Mutating a helical minibinder against an Mrr domain protein

The target was a type IV restriction endonuclease Mrr domain-containing protein from Gammaproteobacteria: MKKQEAGVKMKMQDLRLFNLVFESDPGWILDFSNRTLSAFFDEELNIDIDDERYQEEGTSKAKRVRCLLKKVDRETALRVLNALWKHKTESMPELAEQSRNDWLALISRLENTDADTATGVKPVQSWRGTDWLSLIADMNEMKTLAPHPRGFRFESWLAELFSTFKLAPRSSFRNTGEQIDGSFRLNDEFYLMEAKWHQNRTPAADLHVFEGKLSTKATWTRGVFISWMGFTDEGLTAFGKGKRVICVSGYDLYHSLNQRIALPDLLDAKLRHAAETGEPYAQFDRLYTLKDKISGTPK

The starting design was an 81-residue minibinder: MSRRELINKIFKEAQRAIFLAYHKAKDALNEAIFLDLGEAVEKALKALLEALKKAIKRLHELHEEAVKAEEEYERRKRRRR

Here is the predicted structure of the unmutated complex.
Amino acid sequence: MKKQEAGVKMKMQDLRLFNLVFESDPGWILDFSNRTLSAFFDEELNIDIDDERYQEEGTSKAKRVRCLLKKVDRETALRVLNALWKHKTESMPELAEQSRNDWLALISRLENTDADTATGVKPVQSWRGTDWLSLIADMNEMKTLAPHPRGFRFESWLAELFSTFKLAPRSSFRNTGEQIDGSFRLNDEFYLMEAKWHQNRTPAADLHVFEGKLSTKATWTRGVFISWMGFTDEGLTAFGKGKRVICVSGYDLYHSLNQRIALPDLLDAKLRHAAETGEPYAQFDRLYTLKDKISGTPK
Amino acid sequence: MSRRELINKIFKEAQRAIFLAYHKAKDALNEAIFLDLGEAVEKALKALLEALKKAIKRLHELHEEAVKAEEEYERRKRRRR
Repeated sequence: MKKQEAGVKMKMQDLRLFNLVFESDPGWILDFSNRTLSAFFDEELNIDIDDERYQEEGTSKAKRVRCLLKKVDRETALRVLNALWKHKTESMPELAEQSRNDWLALISRLENTDADTATGVKPVQSWRGTDWLSLIADMNEMKTLAPHPRGFRFESWLAELFSTFKLAPRSSFRNTGEQIDGSFRLNDEFYLMEAKWHQNRTPAADLHVFEGKLSTKATWTRGVFISWMGFTDEGLTAFGKGKRVICVSGYDLYHSLNQRIALPDLLDAKLRHAAETGEPYAQFDRLYTLKDKISGTPK
Repeated sequence: MSRRELINKIFKEAQRAIFLAYHKAKDALNEAIFLDLGEAVEKALKALLEALKKAIKRLHELHEEAVKAEEEYERRKRRRR
């Protein structure tokens, strides 16, 4: 049996991050045409991207580049990724800045031979000035209210929470009596938000309705669904994978606040898990071990 | 610089410019959604995005046509020598 390279090849999770950074539109890689992509790979990398072996998954620019990345060793994959990133930063610096966090996540994974032992260090936003005790006290008071006043208090508490962590919510959320609708900004991207505090856990039907709302906006619009009572296992399974919806429960919010984990960091951890696995929900305990809870950095 | 190199440079610069305009329009749509500017504004920006996407694809085709035309010109020039 022929020996392969000893380095770790790109995994599907790595390719999902690749898509976020470099697949500028379905099937596109940045600003490249077929002609300019071929010239770029030839001139910068000495790679024939037109080779038939890279067409096994399809012929679009993005499919061919992903196919190449699956076939090459880690060193060659890093050469390709760094060349594409250099092109992006030189030609479209504003777009590069918008994707910088996803780029750093991708490179951090590939520069480590084992993602489970990754020790990449991101700058941690200081939240020392945050009034954690006030947020927690308001949360606990809210839980003692009857359902109707609780729904309005939940709306105001969410607005305070999102504003406190600089997620740039609209000046007010919209409360329909059944649910709270809103939007916010995280890492220079816009998200739609829906929140509920009902007696029962959220079933698949509610998640599908919210995904339907996202589909009326733009094909890339992502959303966050907050259910205080959480989600049914059957509902999450029926909703499925690869969706644009990220799920957050009251359990997640309670534990993140009590452990001084900022909402942007919790959302980033959930988004990364969804990008890597396709799962719409990862409970707080799956994202944070005891060691991570002490450091405030997810595993 | 050869004629073929000039053609490629001109089209590459135009392709980059229209690609950036497309992404500015995406940013405008995202802002309209975030600010809840209404369905009419969102529909207009989606129409703009579709027009720019079509223009990008057409520009790629025109680049190919220009290169092919230059190759034919070069062949005819060599044969008439």

The binder laid two helices across a long site. In the middle was the target's loop from Ser24 to Ser33, next to a helix bearing Ser91, Glu94 and Leu95. Target Arg35 marked one end, and Phe190, Lys217 and Trp220 lay toward the other. All structures and outcomes here were computed, and none was measured. Each mutant was built on the best design so far, called the template, and compared with it.

Mutant 1. With Arg16 to Glu, Lys24 to Met and Glu31 to Lys, predicted affinity fell sharply. Arg16 had formed a salt bridge with target Asp31, and Lys24 another with target Glu94. Removing both positive charges and putting an acid near Asp31 probably hurt, though the mutant could not be placed reliably enough to check.

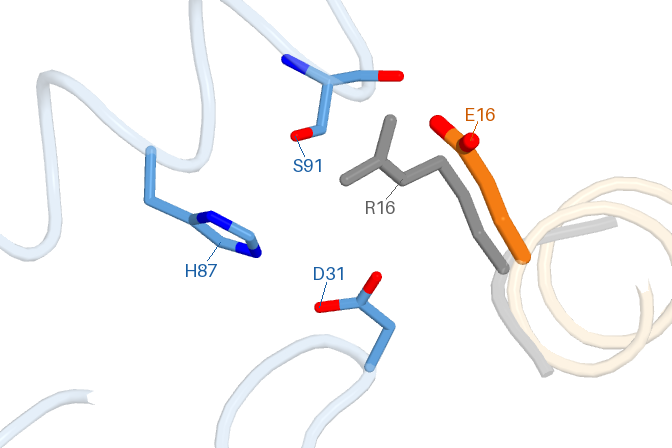
Arg16 to Glu near target Asp31, His87 and Ser91, with the old side chain gray, the new one orange and target residues blue. Here and below, any dashes link polar atoms that lie close in one sampled model; the text goes by what most predictions agree on, which may be fewer bonds.

Mutant 2. For Phe19 to Tyr with Glu31 to Phe, the computed verdict was a badly impaired binder. Phe19 had nestled among target Ser24, Trp28, Leu30, Asp31 and Met92, while Glu31 only grazed target Phe190. No trustworthy complex emerged. Such close surroundings may have left no room for a hydroxyl, but that mutation was not tested alone.

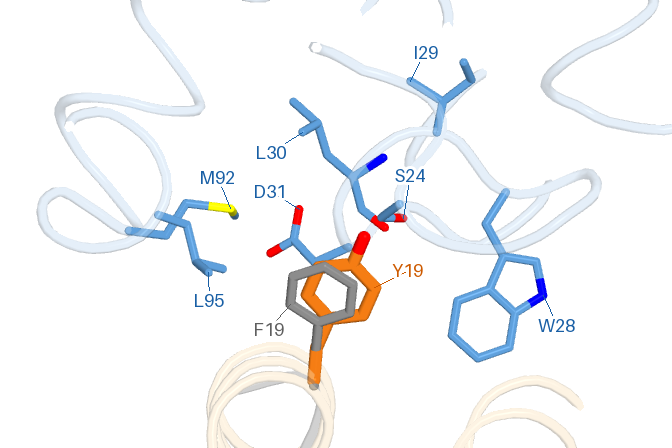
Phe19 to Tyr among target Trp28, Leu30, Asp31 and Met92.

Mutant 3. According to the prediction, Leu20 to Trp and Asp27 to Leu made the binder far worse at holding the target. Leu20 had just brushed target Ser91, Met92 and Leu95, and Asp27 hardly reached target Gln98. The mutant's position was uncertain, and those light contacts explained little, although a bulky indole might have crowded the target's helix.

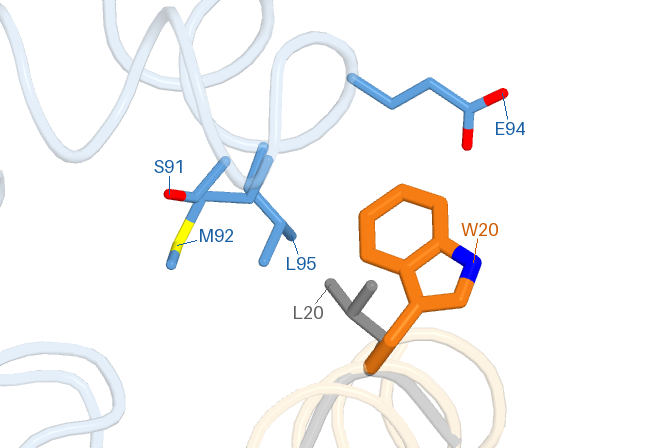
Leu20 to Trp beside target Ser91, Met92, Glu94 and Leu95.

Mutant 4. Lys46 to His with Lys57 to Arg was predicted to be detrimental to binding. Lys46 had hydrogen bonded to the backbone of target Thr216 and Lys217, and Lys57 had skimmed target Trp28. Neither replacement kept a stable contact, histidine perhaps being too short. Binder His23 gained packing against target Ser24, but His63 came away from target Arg35.

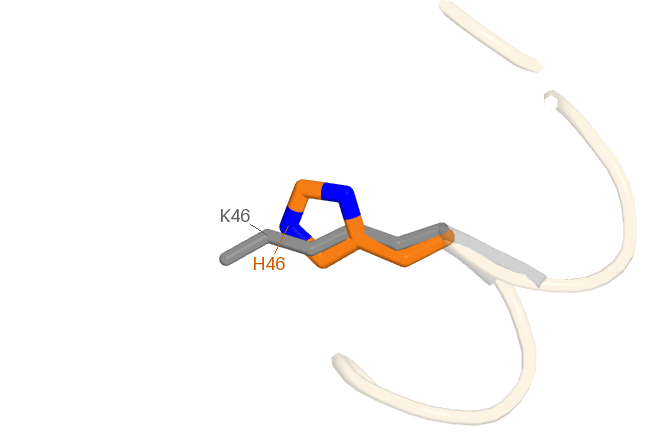
Lys46 to His, with no target residue close enough to draw.

Mutant 5. The calculation placed Glu64 to Asp below the template. The shorter acid kept the salt bridge with target Arg35 but no longer packed against it. The binder shifted and picked up contacts, including a hydrogen bond from His63 to that arginine, which evidently did not compensate.

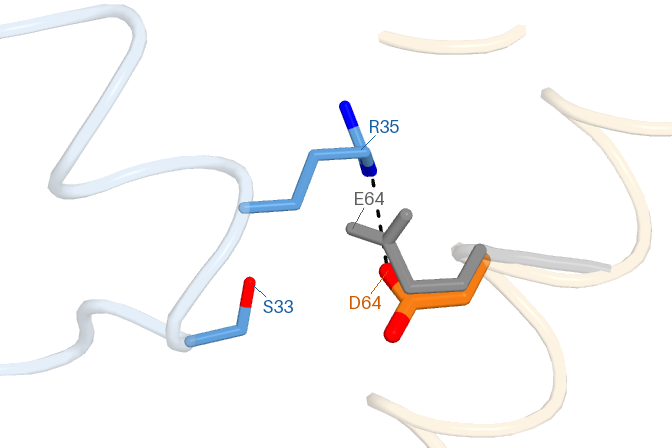
Glu64 to Asp near target Ser33 and Arg35.

Mutant 6. In silico, Lys12 to Pro, Gln15 to Met and His60 to Asp raised affinity, and this became the template. Lys12 and Gln15 had contributed little contact, whereas Pro12 rested on target Thr36 and Met15 on target Ser33. Asp60 kept the histidine's packing on Ser33, adding hydrogen bonds to target Asn34 and a salt bridge with target Lys61. A carboxylate suited those neighbours, but any of the three mutations could have helped. Binder Lys26 lost its salt bridge with target Asp25.

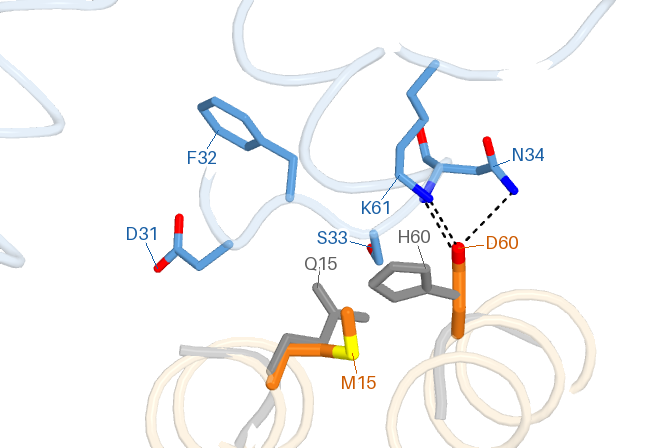
His60 to Asp and Gln15 to Met around target Ser33, Asn34 and Lys61.

Mutant 7. When the binder carried Asn8 to Asp and Glu64 to Asp, predicted affinity rose, and both were carried forward. Position 8, previously idle, formed a salt bridge with target Arg35. Glu64 had only marginal contacts in this template, while Asp64 hydrogen bonded to target Asn34, replacing a bond from Asp60. Since Asp64 alone had hurt the starting design, either its new surroundings mattered or Asp8 outweighed its cost.

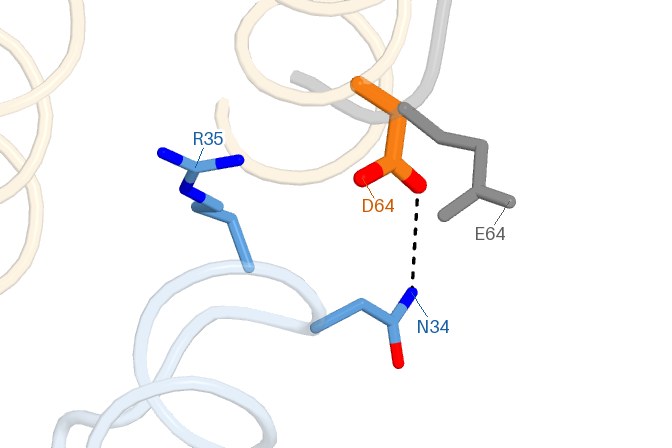
Glu64 to Asp beside target Asn34 and Arg35.

Mutant 8. For Glu50 to Asp, the modelled verdict was a roughly equivalent binder. Neither acid made lasting contact with the target, so side chain length seemed unimportant here. The template kept Glu50.

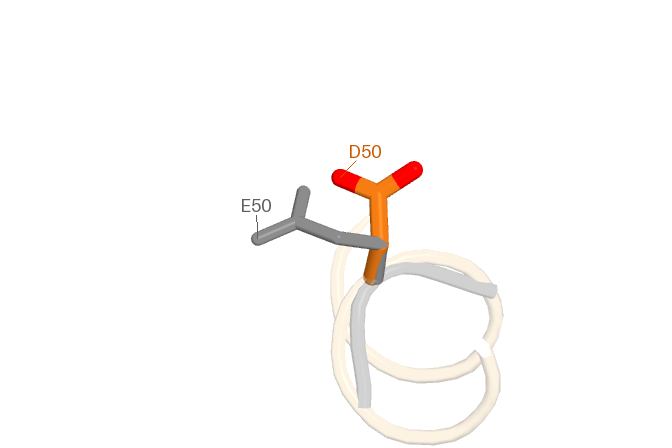
Glu50 to Asp, with no target residue within drawing range.

Mutant 9. The prediction for Met15 to Trp with Tyr22 to Glu was a much weaker hold on the target. Trp15 leaned on target Trp28 and Asp31 instead of Ser33. Tyr22 had packed against Trp28 and hydrogen bonded to target Asp25, but Glu22 did neither and may have been repelled by that acid. The binder moved, pulling Phe19 off target Leu30 and Pro12 off target Thr36.

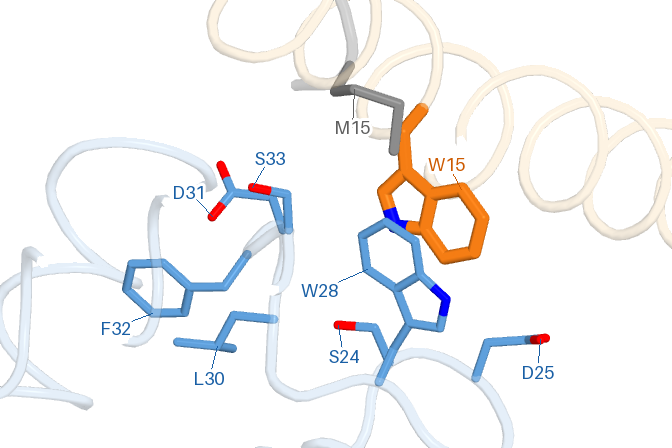
Met15 to Trp near target Trp28, Asp31 and Ser33.

Mutant 10. Together, Met15 to Gln, Phe19 to Asn and Asp27 to Thr were predicted to be very damaging to binding. No dependable arrangement was found. Met15 had lain against target Ser33, and Asp27 was peripheral. The likeliest cause was swapping Phe19's ring for a small polar amide, poorly suited to target Trp28, Leu30 and Met92, though the mutations were not separated.

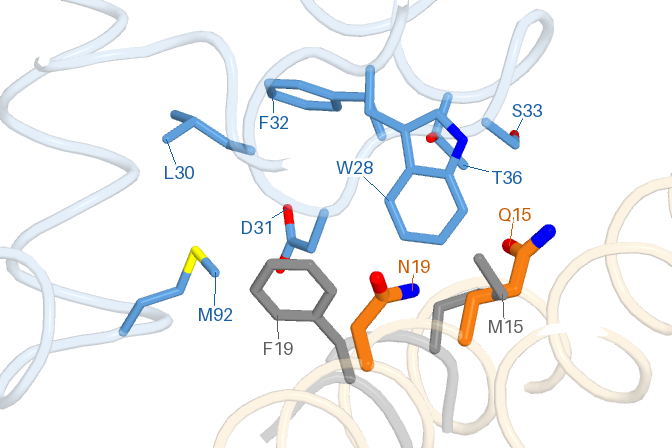
Phe19 to Asn and Met15 to Gln near target Trp28, Leu30, Ser33 and Met92.

Mutant 11. Lys26 to Arg with Glu31 to Phe came out about level with the template in the calculation, and neither was kept. Arg26 preserved a hydrogen bond to the backbone of target Ser24 and added packing on target Trp220. Position 31 traded a hydrogen bond with target His255 for packing on target Phe190. Phe31 being tolerated here cast more suspicion on Tyr19 in mutant 2.

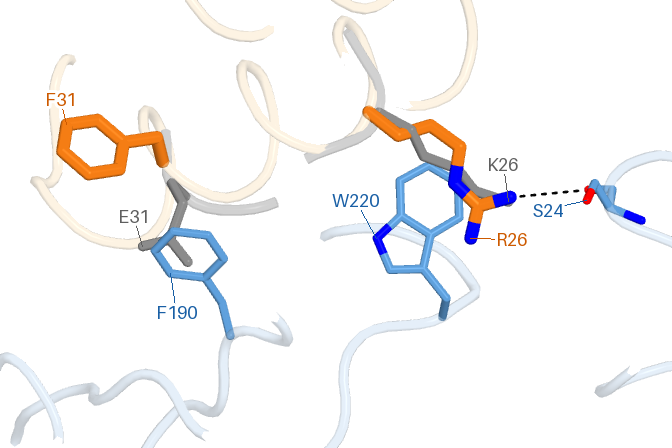
Glu31 to Phe and Lys26 to Arg with target Ser24, Phe190 and Trp220.

Mutant 12. In silico, Lys57 to Asn improved affinity, giving a new template. The lysine had found no consistent partner, while the asparagine hydrogen bonded to target Trp28. A short amide could plausibly meet that residue without having to immobilize a long, flexible side chain.

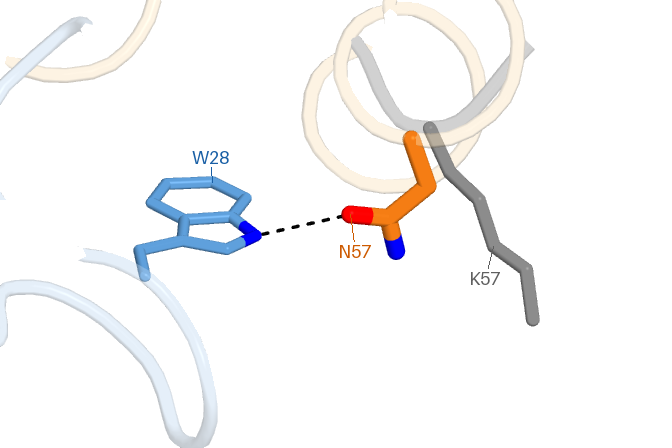
Lys57 to Asn beside target Trp28.

Mutant 13. With Tyr22 to Arg, expected affinity dropped steeply. Arg22 gained a salt bridge with target Glu23 but gave up the tyrosine's packing on target Trp28. The binder shifted, and Pro12, Met15 and Arg16 lost contacts with target Thr36, Ser33 and Ser91, respectively, while finding others. Both charges had now fared poorly at position 22, suggesting that the ring helped seat the helix.

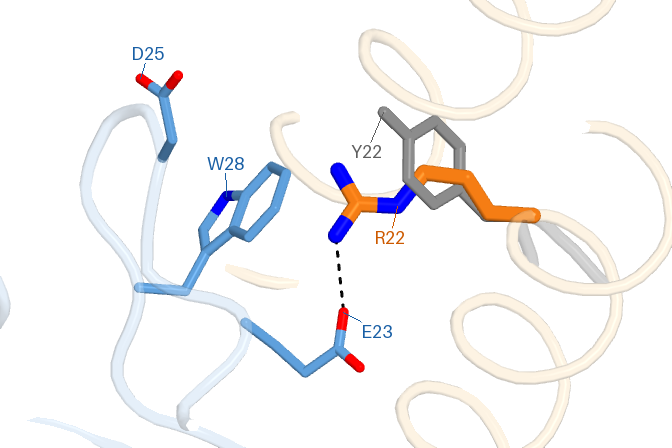
Tyr22 to Arg near target Glu23, Asp25 and Trp28.

Mutant 14. For Asp8 to Thr, Arg16 to Pro and Ile33 to Val, the predicted verdict was a severely impaired binder. Thr8 lost the salt bridge with target Arg35. Pro16 merely touched target Asp31, without the arginine's salt bridge or its hydrogen bond to target Ser91, and may have distorted the helix. As the binder moved, position 33 left target Phe190 and Lys217 for Lys143, and Lys26 and Leu29 slipped off target Trp220.

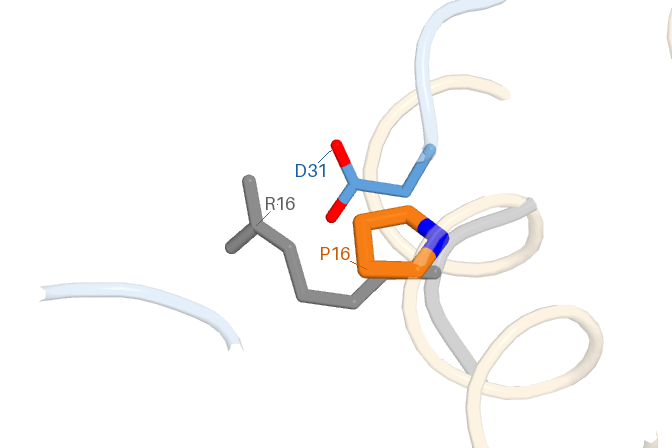
Arg16 to Pro beside target Asp31.

Mutant 15. According to the model, Asp8 to Glu, Phe19 to Ile and Asp60 to Leu greatly weakened the binder's hold. In a shifted complex, Glu8 missed target Arg35 despite keeping its charge. Ile19 still touched target Asp31 and Met92, but not Ser24, Trp28 or Leu30. Leu60 packed on target Trp28 and Ser33 but could not bond to Asn34 or Lys61. Nonpolar character alone seemed a poor substitute for shape and charge pairing.

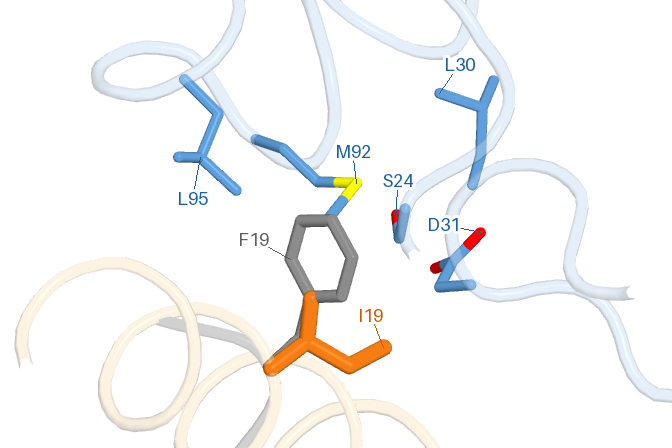
Phe19 to Ile near target Ser24, Leu30, Asp31 and Met92.

Mutant 16. The combination of Ile7 to Glu, Leu20 to Tyr and Glu31 to Trp was predicted to be highly detrimental to binding. Glu7 formed a salt bridge with target Arg35, but Asp8 lost its own. Tyr20 kept the leucine's contact with target Met92 and added Leu95 and a hydrogen bond to Glu94. Position 31 exchanged a salt bridge with target Arg185 for packing on target Tyr251 and His255. The binder moved, perhaps to accommodate the larger rings; the contacts alone did not explain so large a decline.

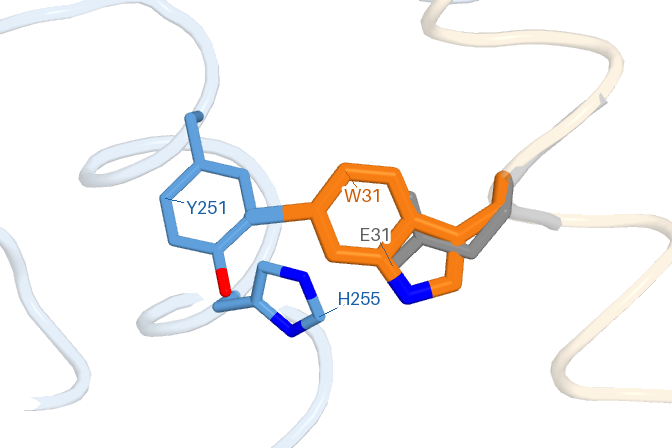
Glu31 to Trp beside target Tyr251 and His255.

The best design was mutant 12, carrying Asp8, Pro12, Met15, Asn57, Asp60 and Asp64. It was predicted to bind far better than the start, with a confidently modelled interface: MSRRELIDKIFPEAMRAIFLAYHKAKDALNEAIFLDLGEAVEKALKALLEALKKAINRLDELHDEAVKAEEEYERRKRRRR

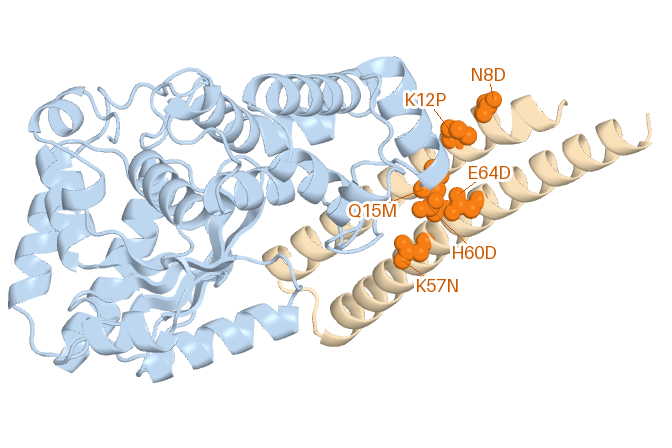
The final complex, with the target pale blue, the binder pale orange and side chains that differ from the start as orange spheres.

For this target, the predictions favored an aromatic centre: binder Phe19 among target Trp28, Leu30 and Met92, and binder Tyr22 against Trp28, with Asn57 supplying a hydrogen bond to it. Nearby, they favored positive side chains, with binder Arg16 facing target Asp31 and Lys24 facing Glu94. At one end, short acids at binder positions 8, 60 and 64 met target Arg35, Lys61 and Asn34, while binder Pro12 and Met15 covered target Thr36 and Ser33. At the other, binder Leu29, Ile33 and Phe34 provided nonpolar packing around target Trp220 and Phe190, and binder Lys46 reached the backbone of target Lys217.

The predictions argued against charge at binder position 22 and, less directly because the mutations came in groups, against replacing Phe19 or Arg16, altering Asp8, or putting large rings at 15 or 20. Positions 26, 31 and 50 tolerated some change. New contacts that came with a displaced binder never improved predicted binding.